The binder covered a stretch of the target surface made up of an exposed helix, the loops beside it and the edges of nearby strands, with both charged and nonpolar side chains. The target was a C4-dicarboxylate ABC transporter substrate-binding protein from Streptosporangiales, possibly a single domain of it, and the binder was an 83-residue minibinder. All structures and outcomes described here were computed, not measured.

Target sequence: MSGAVSEAVTRVVNGAVNRAVDGAVNRAVDRTVRGAVSGVSRRAALASALLLGVGACSSRGHRERLTIATGGTGGVYYALGEALAAVMRRRWDVDVVVTRSAASIENLHLVAAGRADLGFASIDAVALAVAGHAPFLGRRPITSLALLYDDYLQFTTGAGDPIRRPADISGTAVSVGAPESGTELIVLRLLRTAGIEPSRLVRLGVADSADAMRRGEIRGFFFSGGIPTPAIAALARSSPIRLLPLGAYVPALQREYDGVYVTRTVPANTYGLDADVSTIGVHNLLVANAAMPADLAYRITKLLFESRGELAATHAEARHLHERTAVFTEPVPLHPGAVRYYREVKYGVG

Starting binder sequence: DTDFLKALFDRGLLTEEQFRELVRLFEAGEHRAFDDLLREAKQEFLERLRNGDGSATEDDLFAFYDAQREAAEFNPSFFDDNN

The predicted pose of the binder on its target:
Amino acid sequence: MSGAVSEAVTRVVNGAVNRAVDGAVNRAVDRTVRGAVSGVSRRAALASALLLGVGACSSRGHRERLTIATGGTGGVYYALGEALAAVMRRRWDVDVVVTRSAASIENLHLVAAGRADLGFASIDAVALAVAGHAPFLGRRPITSLALLYDDYLQFTTGAGDPIRRPADISGTAVSVGAPESGTELIVLRLLRTAGIEPSRLVRLGVADSADAMRRGEIRGFFFSGGIPTPAIAALARSSPIRLLPLGAYVPALQREYDGVYVTRTVPANTYGLDADVSTIGVHNLLVANAAMPADLAYRITKLLFESRGELAATHAEARHLHERTAVFTEPVPLHPGAVRYYREVKYGVG
Amino acid sequence: DTDFLKALFDRGLLTEEQFRELVRLFEAGEHRAFDDLLREAKQEFLERLRNGDGSATEDDLFAFYDAQREAAEFNPSFFDDNN
């Protein structure tokens, strides 16, 4: 594992990624301009661009189909996927299917196999797919279109519980999230990196975890998700809770796991908290197969940002969606079509 | 109804012991034990696929995901907390 290489390189690479994105964008634009200027087909190229601008209308058949792999119907992936699909159906005469799934890992299998055109996934899972690490059978041709928003790792316990620091979790019964979830992935990594050894790990979703804590079956539970999380908010309304500060582990996790984890803050007053809580953040990406045509990837990326207001009205996490930050998906490469869009925004319409 | 489990068994993705226990757990409403056993069978399949078992394919992986989705119709919280 090349953890030591990624630790130093990851911090400096944000600047280098900007330069690499600029280079890739310039080459893609040059290729497009040469194609548009290559002689007699200027009118055909413009007509084709306009027809492709309506998306599927210019292809064979009167109805193209796009599939978006999301998650459970109560999750953010599903809500954003439905909102994006609604915009696509309205603006592009296409049949858009929003698929429920087991979230990140299944979505990446679906996108890699061509069974979904788009998928939502957490960056740590995407990095596994790109590198070809378990549970993937080899390197997968996954590219990102955008960083959308962050999950916040939350360890919830009762405000009066003796667990006050992460090390106090050792020797206790806790939930580490649903099996095969993004929560489980980051939590098992955290527990290993931190040397924290619960006496019993249970694998429950957030609602079941909250219920188990109310019944005294577990001392606390992890969940990686947006803030506020409804099940945690409901717990806090019934009695005071504590979130443990996990942010101190970010440097070690960055060194060990290709820099996919970041520091984030749960603000004071969330769940009635007295102070800000530093924790581990995980980027959520919109991904596509590398084989997706560049013009389609460009149009999807553009539509995503044009519809940001509508997406944010559906779920507040979409308020974090901005072109300046959406490009930071290392180690996951940007799709060339997305690169084209971000260059257009950065340099303006000349 | 357990037709979706028989589909997995007929594809060779469950042992007879796993199939019988999954049916029993499903009919008894033992949702967490059912989910645990189904995921365990999927993990065993993934290991065979990684080890190059020539009879195993990625289409078989999607059969497991389809079965999990079918089971979720009877336990709606199955997917709701995943990212």

In the starting model, the binder's third helix lay against target residues Leu137, Pro179 and Glu180. Its fourth helix ran along the target helix bearing Glu106, His109, Leu110 and Ala113, and its C-terminal tail reached toward target Ser104 and Asp151.

## Mutant 1: L49S and E73Q

The L49S/E73Q mutant was predicted to bind on par with the starting design. Binder Leu49 had packed against target Leu137, which the smaller, polar serine only grazed. Replacing Glu73 with neutral glutamine removed a salt bridge to target Arg100, and binder Gln43 also lost its hydrogen bond to target Glu180. These contacts appeared dispensable in this background, but neither change was kept.

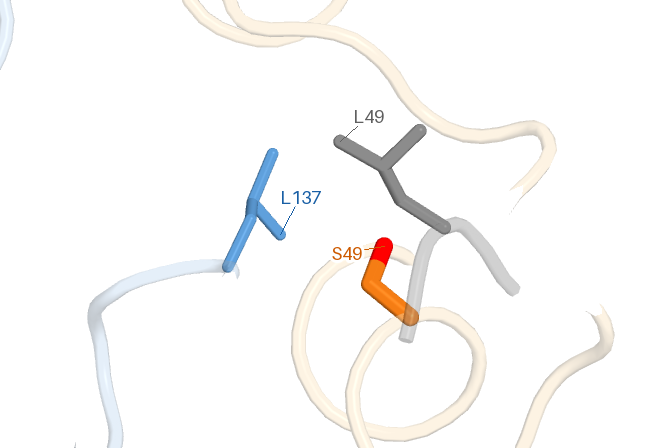
L49S is shown beside target Leu137, with the old side chain gray, the new one orange and target residues blue. Throughout, dashed lines are the polar contacts of just the one model drawn; the discussion ignores those that don't recur across predictions.

## Mutant 2: R69F and N82D

With R69F and N82D, predicted binding suffered relative to the starting design. Binder Arg69 had formed a salt bridge with target Glu106 and a hydrogen bond to the backbone of target Arg100, whereas Asn82 made only glancing contacts. The mutant could not be placed reliably on the target. A phenylalanine side chain can make neither of the arginine's bonds, a plausible cause, although the added charge at 82 may have contributed.

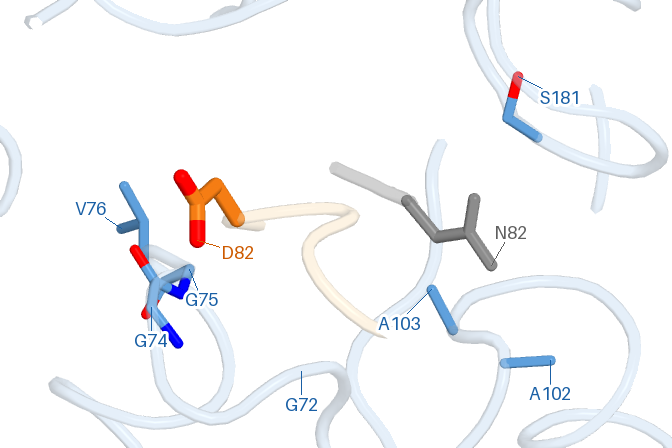
N82D is overlaid on the earlier design's pose, near target Gly72, Gly74, Ala102 and Ala103.

## Mutant 3: F62E and N83Q

F62E and N83Q were expected to weaken binding, and the starting design was retained. Binder Phe62 had rested on target His109, Leu110, Ala113 and Arg115, while the terminal Asn83 hydrogen-bonded to target Ser104, Gly182 and Asp151. No dependable binding mode emerged. Glutamate probably suited the largely nonpolar patch poorly, and the longer glutamine may have disturbed the tail's bonds.

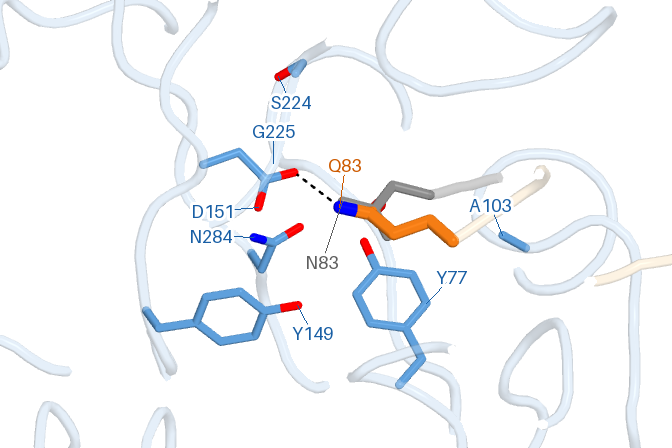
N83Q is shown among target Tyr77, Tyr149, Asp151 and Asn284.

## Mutant 4: E58W and F79S

E58W and F79S rendered the binder less potent than the starting design in the prediction. Binder Glu58 had contacted target Leu137 and paired with target Arg140, and Phe79 had lain against target Ser101 and Ala102. The mutant's position was uncertain. Losing either the charge pair or the tail's aromatic ring could have been responsible.

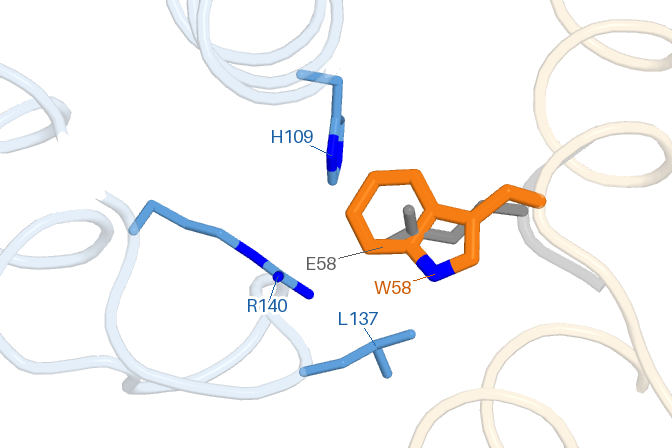
E58W is overlaid on the earlier design's pose, near target His109, Leu137 and Arg140.

## Mutant 5: D59E and F79Y

With D59E and F79Y in place, the binder outperformed the starting design in predicted binding. The longer Glu59 kept the salt bridge to target Arg115 and also reached target Arg43. Tyr79 retained the ring's contacts with target Ser101 and Ala102 and added target Gly72 and Arg100. Binder Arg69 gained packing on target Thr99, and Asn83 traded a backbone hydrogen bond with target Ser104 for one with target Tyr77.

Both changes preserved the original chemistry while extending its reach, which may explain the gain. This mutant became the best design so far.

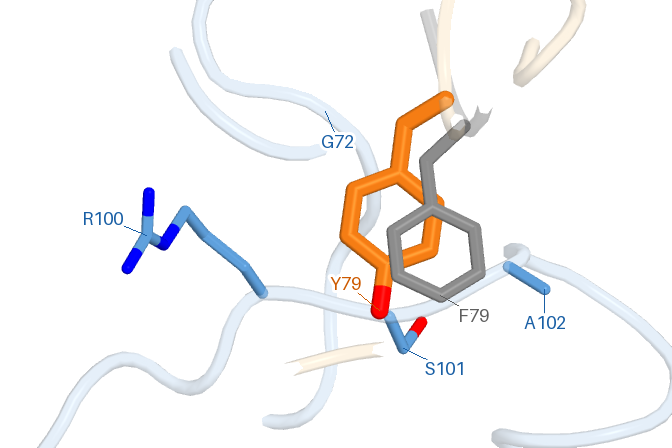
F79Y is shown with target Gly72, Arg100, Ser101 and Ala102.

## Mutant 6: L61E and F62W

The binder bearing L61E and F62W was modelled to engage the target less tightly than the best design so far. Glu61 largely gave up the leucine's packing on target His109. Trp62 contacted the same target residues as phenylalanine, but the binder shifted, losing the recently gained contacts with target Thr99 and Tyr77. The bulkier ring or the loss of nonpolar surface at 61 may have displaced the helix.

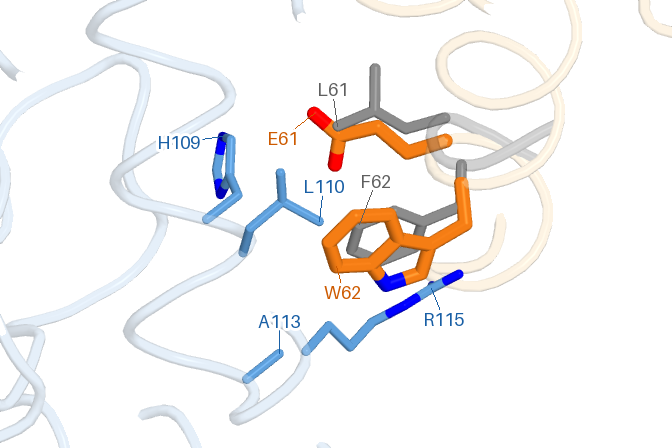
F62W and L61E are shown with target His109, Leu110, Ala113 and Arg115, with the old binder overlaid on the new pose.

## Mutant 7: K42F and Y65F

The K42F/Y65F mutant was predicted to bind more strongly than the best design so far, and replaced it. Binder Lys42 had formed a salt bridge with target Glu180, which Phe42 scarcely reached. Phe65 packed on target Glu106 and His109 as the tyrosine had, suggesting that the hydroxyl was unnecessary. The contacts did not explain the improvement.

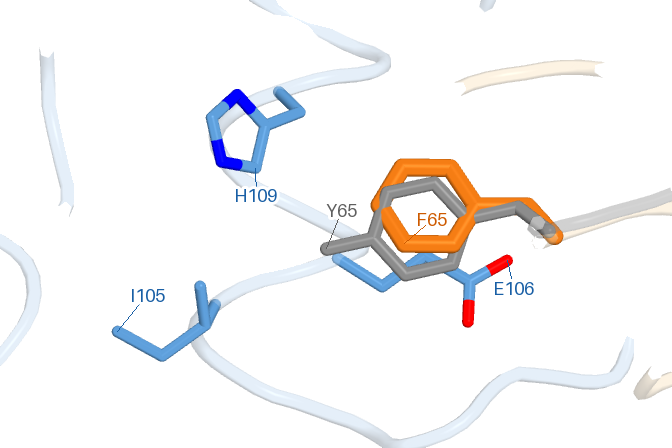
Y65F is shown with target Ile105, Glu106 and His109.

## Mutant 8: L61R and R69T

With L61R and R69T, computed binding fell far below that of the best design so far. The binder adopted a different pose. Arg61 left target His109 to bond with the backbone of target Gly272 and pair with target Asp274. Thr69 made none of the arginine's contacts with target Thr99, Arg100 and Glu106, and only brushed target Pro228. The new salt bridge apparently could not make up for abandoning the original site.

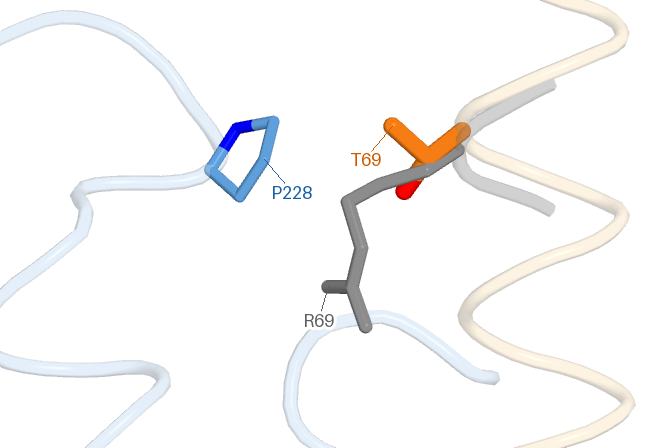
R69T is shown near target Pro228, with the old binder overlaid on the new pose.

## Mutant 9: F62V and R69S

F62V and R69S were expected to weaken binding greatly, and were discarded. No reliable placement was found. Valine is nonpolar but was probably too small to span the target patch from His109 to Arg115, and serine lacks the length and charge that let binder Arg69 pair with target Glu106.

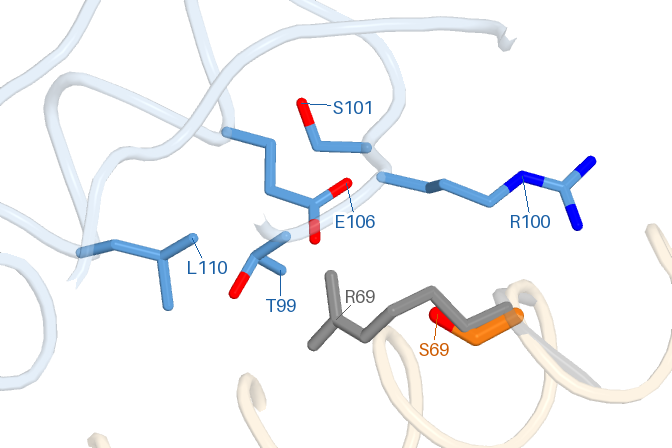
R69S is overlaid on the earlier design's pose, near target Thr99, Arg100, Glu106 and Leu110.

## Mutant 10: E73D and N82G

E73D and N82G rendered the binder more potent in the prediction, and both were carried forward. The shorter Asp73 kept the salt bridge with target Arg100. Gly82, like the asparagine before it, made only marginal contact, and binder Asp81 lost its packing on target Gly205. Glycine may have let the tail adopt a more comfortable backbone shape, but the contacts offered no clear explanation.

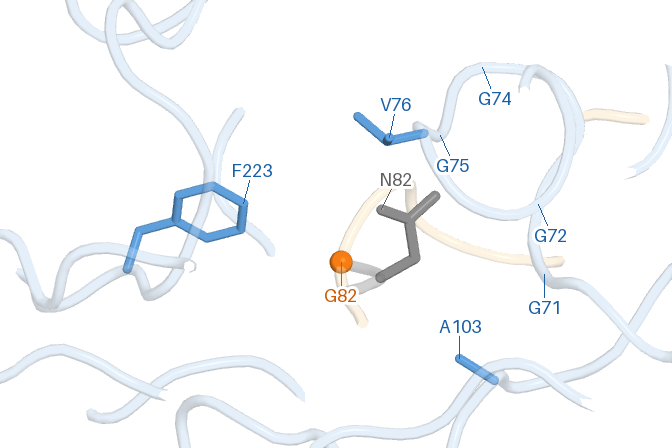
N82G is shown near target Gly71, Gly72, Ala103 and Phe223.

## Mutant 11: F65H and Y79Q

With F65H and Y79Q in place, the binder was predicted to underperform the best design so far by a wide margin. Binder Phe65 had covered target Glu106 and His109, and Tyr79 had covered target Gly72 and Arg100 through Ala102. The mutant had no well-defined position. The smaller, polar replacements probably offered poorer packing surfaces, though their effects could not be separated.

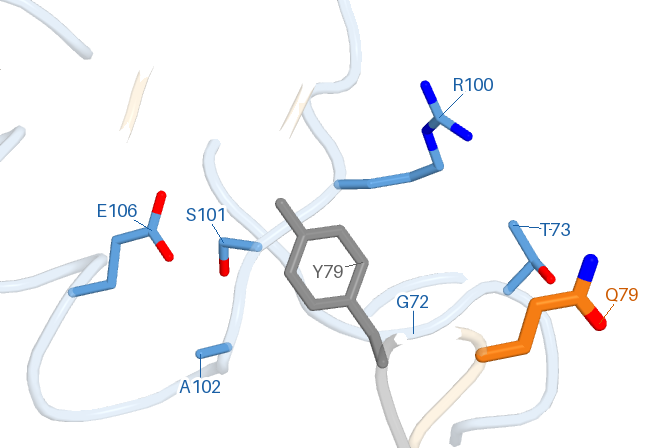
Y79Q is overlaid on the earlier design's pose, near target Gly72, Arg100, Ser101 and Ala102.

## Mutant 12: F65I and D81G

The binder bearing F65I and D81G was modelled to engage the target much less tightly than the best design so far. Ile65 still packed on target Glu106 but no longer on His109. Gly81 lost the aspartate's hydrogen bond to the backbone of target Gly74 and its packing on Gly74 and Gly75.

Binder Arg69 also lost its bond to the backbone of target Arg100, and Tyr79 its contact with target Gly72, although Asn83 gained a backbone bond to target Gly182. The helix and tail both appeared to have loosened.

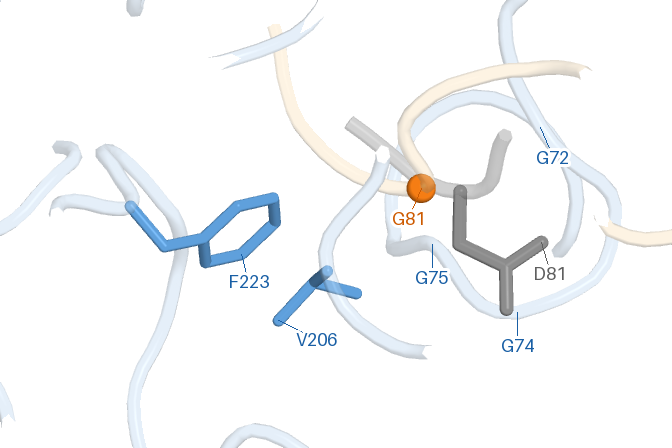
D81G is shown near target Gly72, Gly74, Gly75 and Phe223.

## Mutant 13: A72P and Y79F

The A72P/Y79F mutant was predicted to bind far more weakly than the best design so far. Binder Ala72 had only brushed target Arg100, while Tyr79 packed against it and target Gly72, Ser101 and Ala102. The mutant could not be positioned with confidence. Because the starting design had docked with Phe79, the helix-breaking proline in the fourth helix was the likelier cause, although this was not tested alone.

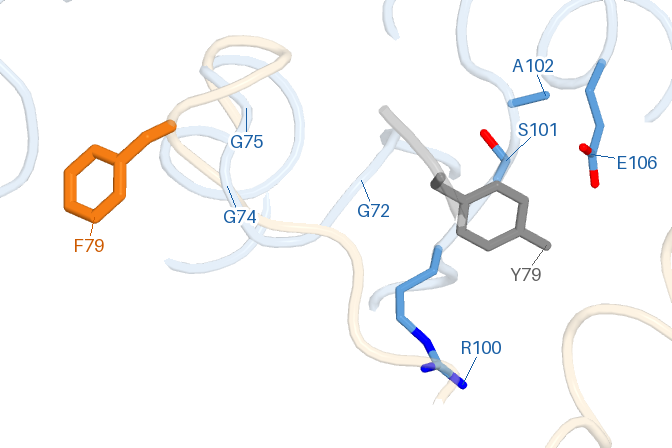
Y79F is overlaid on the earlier design's pose, near target Gly72, Arg100, Ser101 and Ala102.

## Mutant 14: Q43A and G54P

With Q43A and G54P, predicted binding improved over the best design so far, and both changes were kept. Ala43 gave up the glutamine's packing on target Glu180, and loop position 54 made no lasting target contact before or after. The contacts therefore did not account for the gain. Alanine may have stabilized the third helix, or proline may have stiffened the following loop.

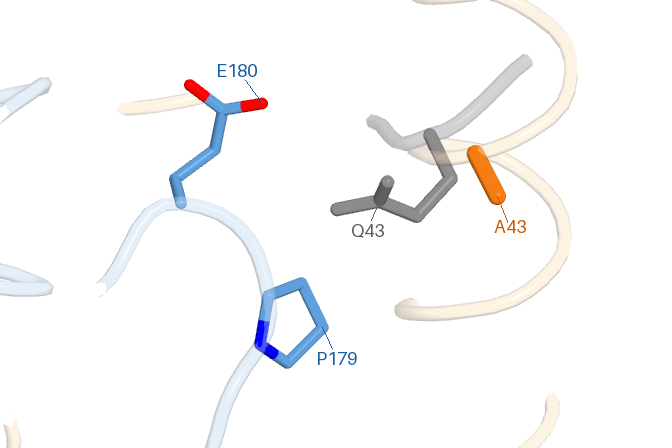
Q43A is shown near target Pro179 and Glu180.

## The final design

Mutant 14 was the best design overall, combining K42F, Q43A, G54P, D59E, Y65F, E73D, F79Y and N82G. Its predicted binding was far better than that of the starting design, and its interface was modelled with confidence.

Final binder sequence: DTDFLKALFDRGLLTEEQFRELVRLFEAGEHRAFDDLLREAFAEFLERLRNGDPSATEEDLFAFFDAQREAADFNPSFYDDGN

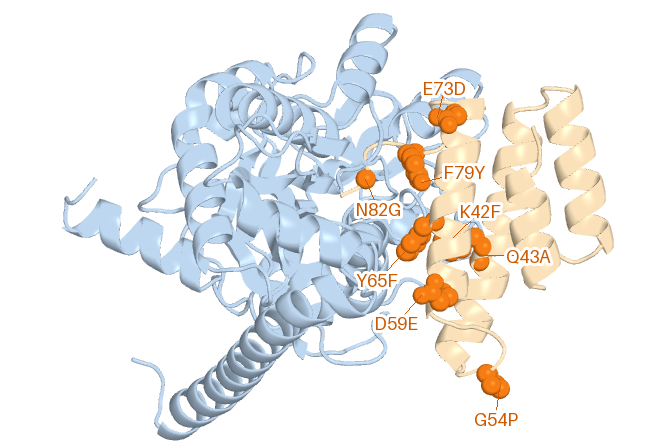
The final complex is shown with the target pale blue, the binder pale orange and the side chains that differ from the start as orange spheres.

## What the target favored

Changes always came in pairs, so preferences at single positions remained inferences. The predictions favored an intact fourth helix presenting leucine at binder position 61 and phenylalanine at 62 and 65 to the target surface around His109. They also favored arginine at 69, bonding to target Glu106 and the Arg100 backbone, with acidic residues at 59 and 73 facing target Arg115 and Arg100.

In the binder's tail, the predictions favored tyrosine at 79 against the target loop from Arg100 to Ala102, aspartate at 81 beside target Gly74, glycine at 82, and asparagine at 83 bonding to target Ser104 and Asp151. Polar contacts from binder positions 42 and 43 to target Glu180 appeared expendable.

The predictions disfavored mutants that replaced Arg69, put a charge at 61 or 62, resized the side chain at 62, or placed proline within the fourth helix. Mutants that lost the six-membered aromatic ring at 65 or 79 also fared poorly.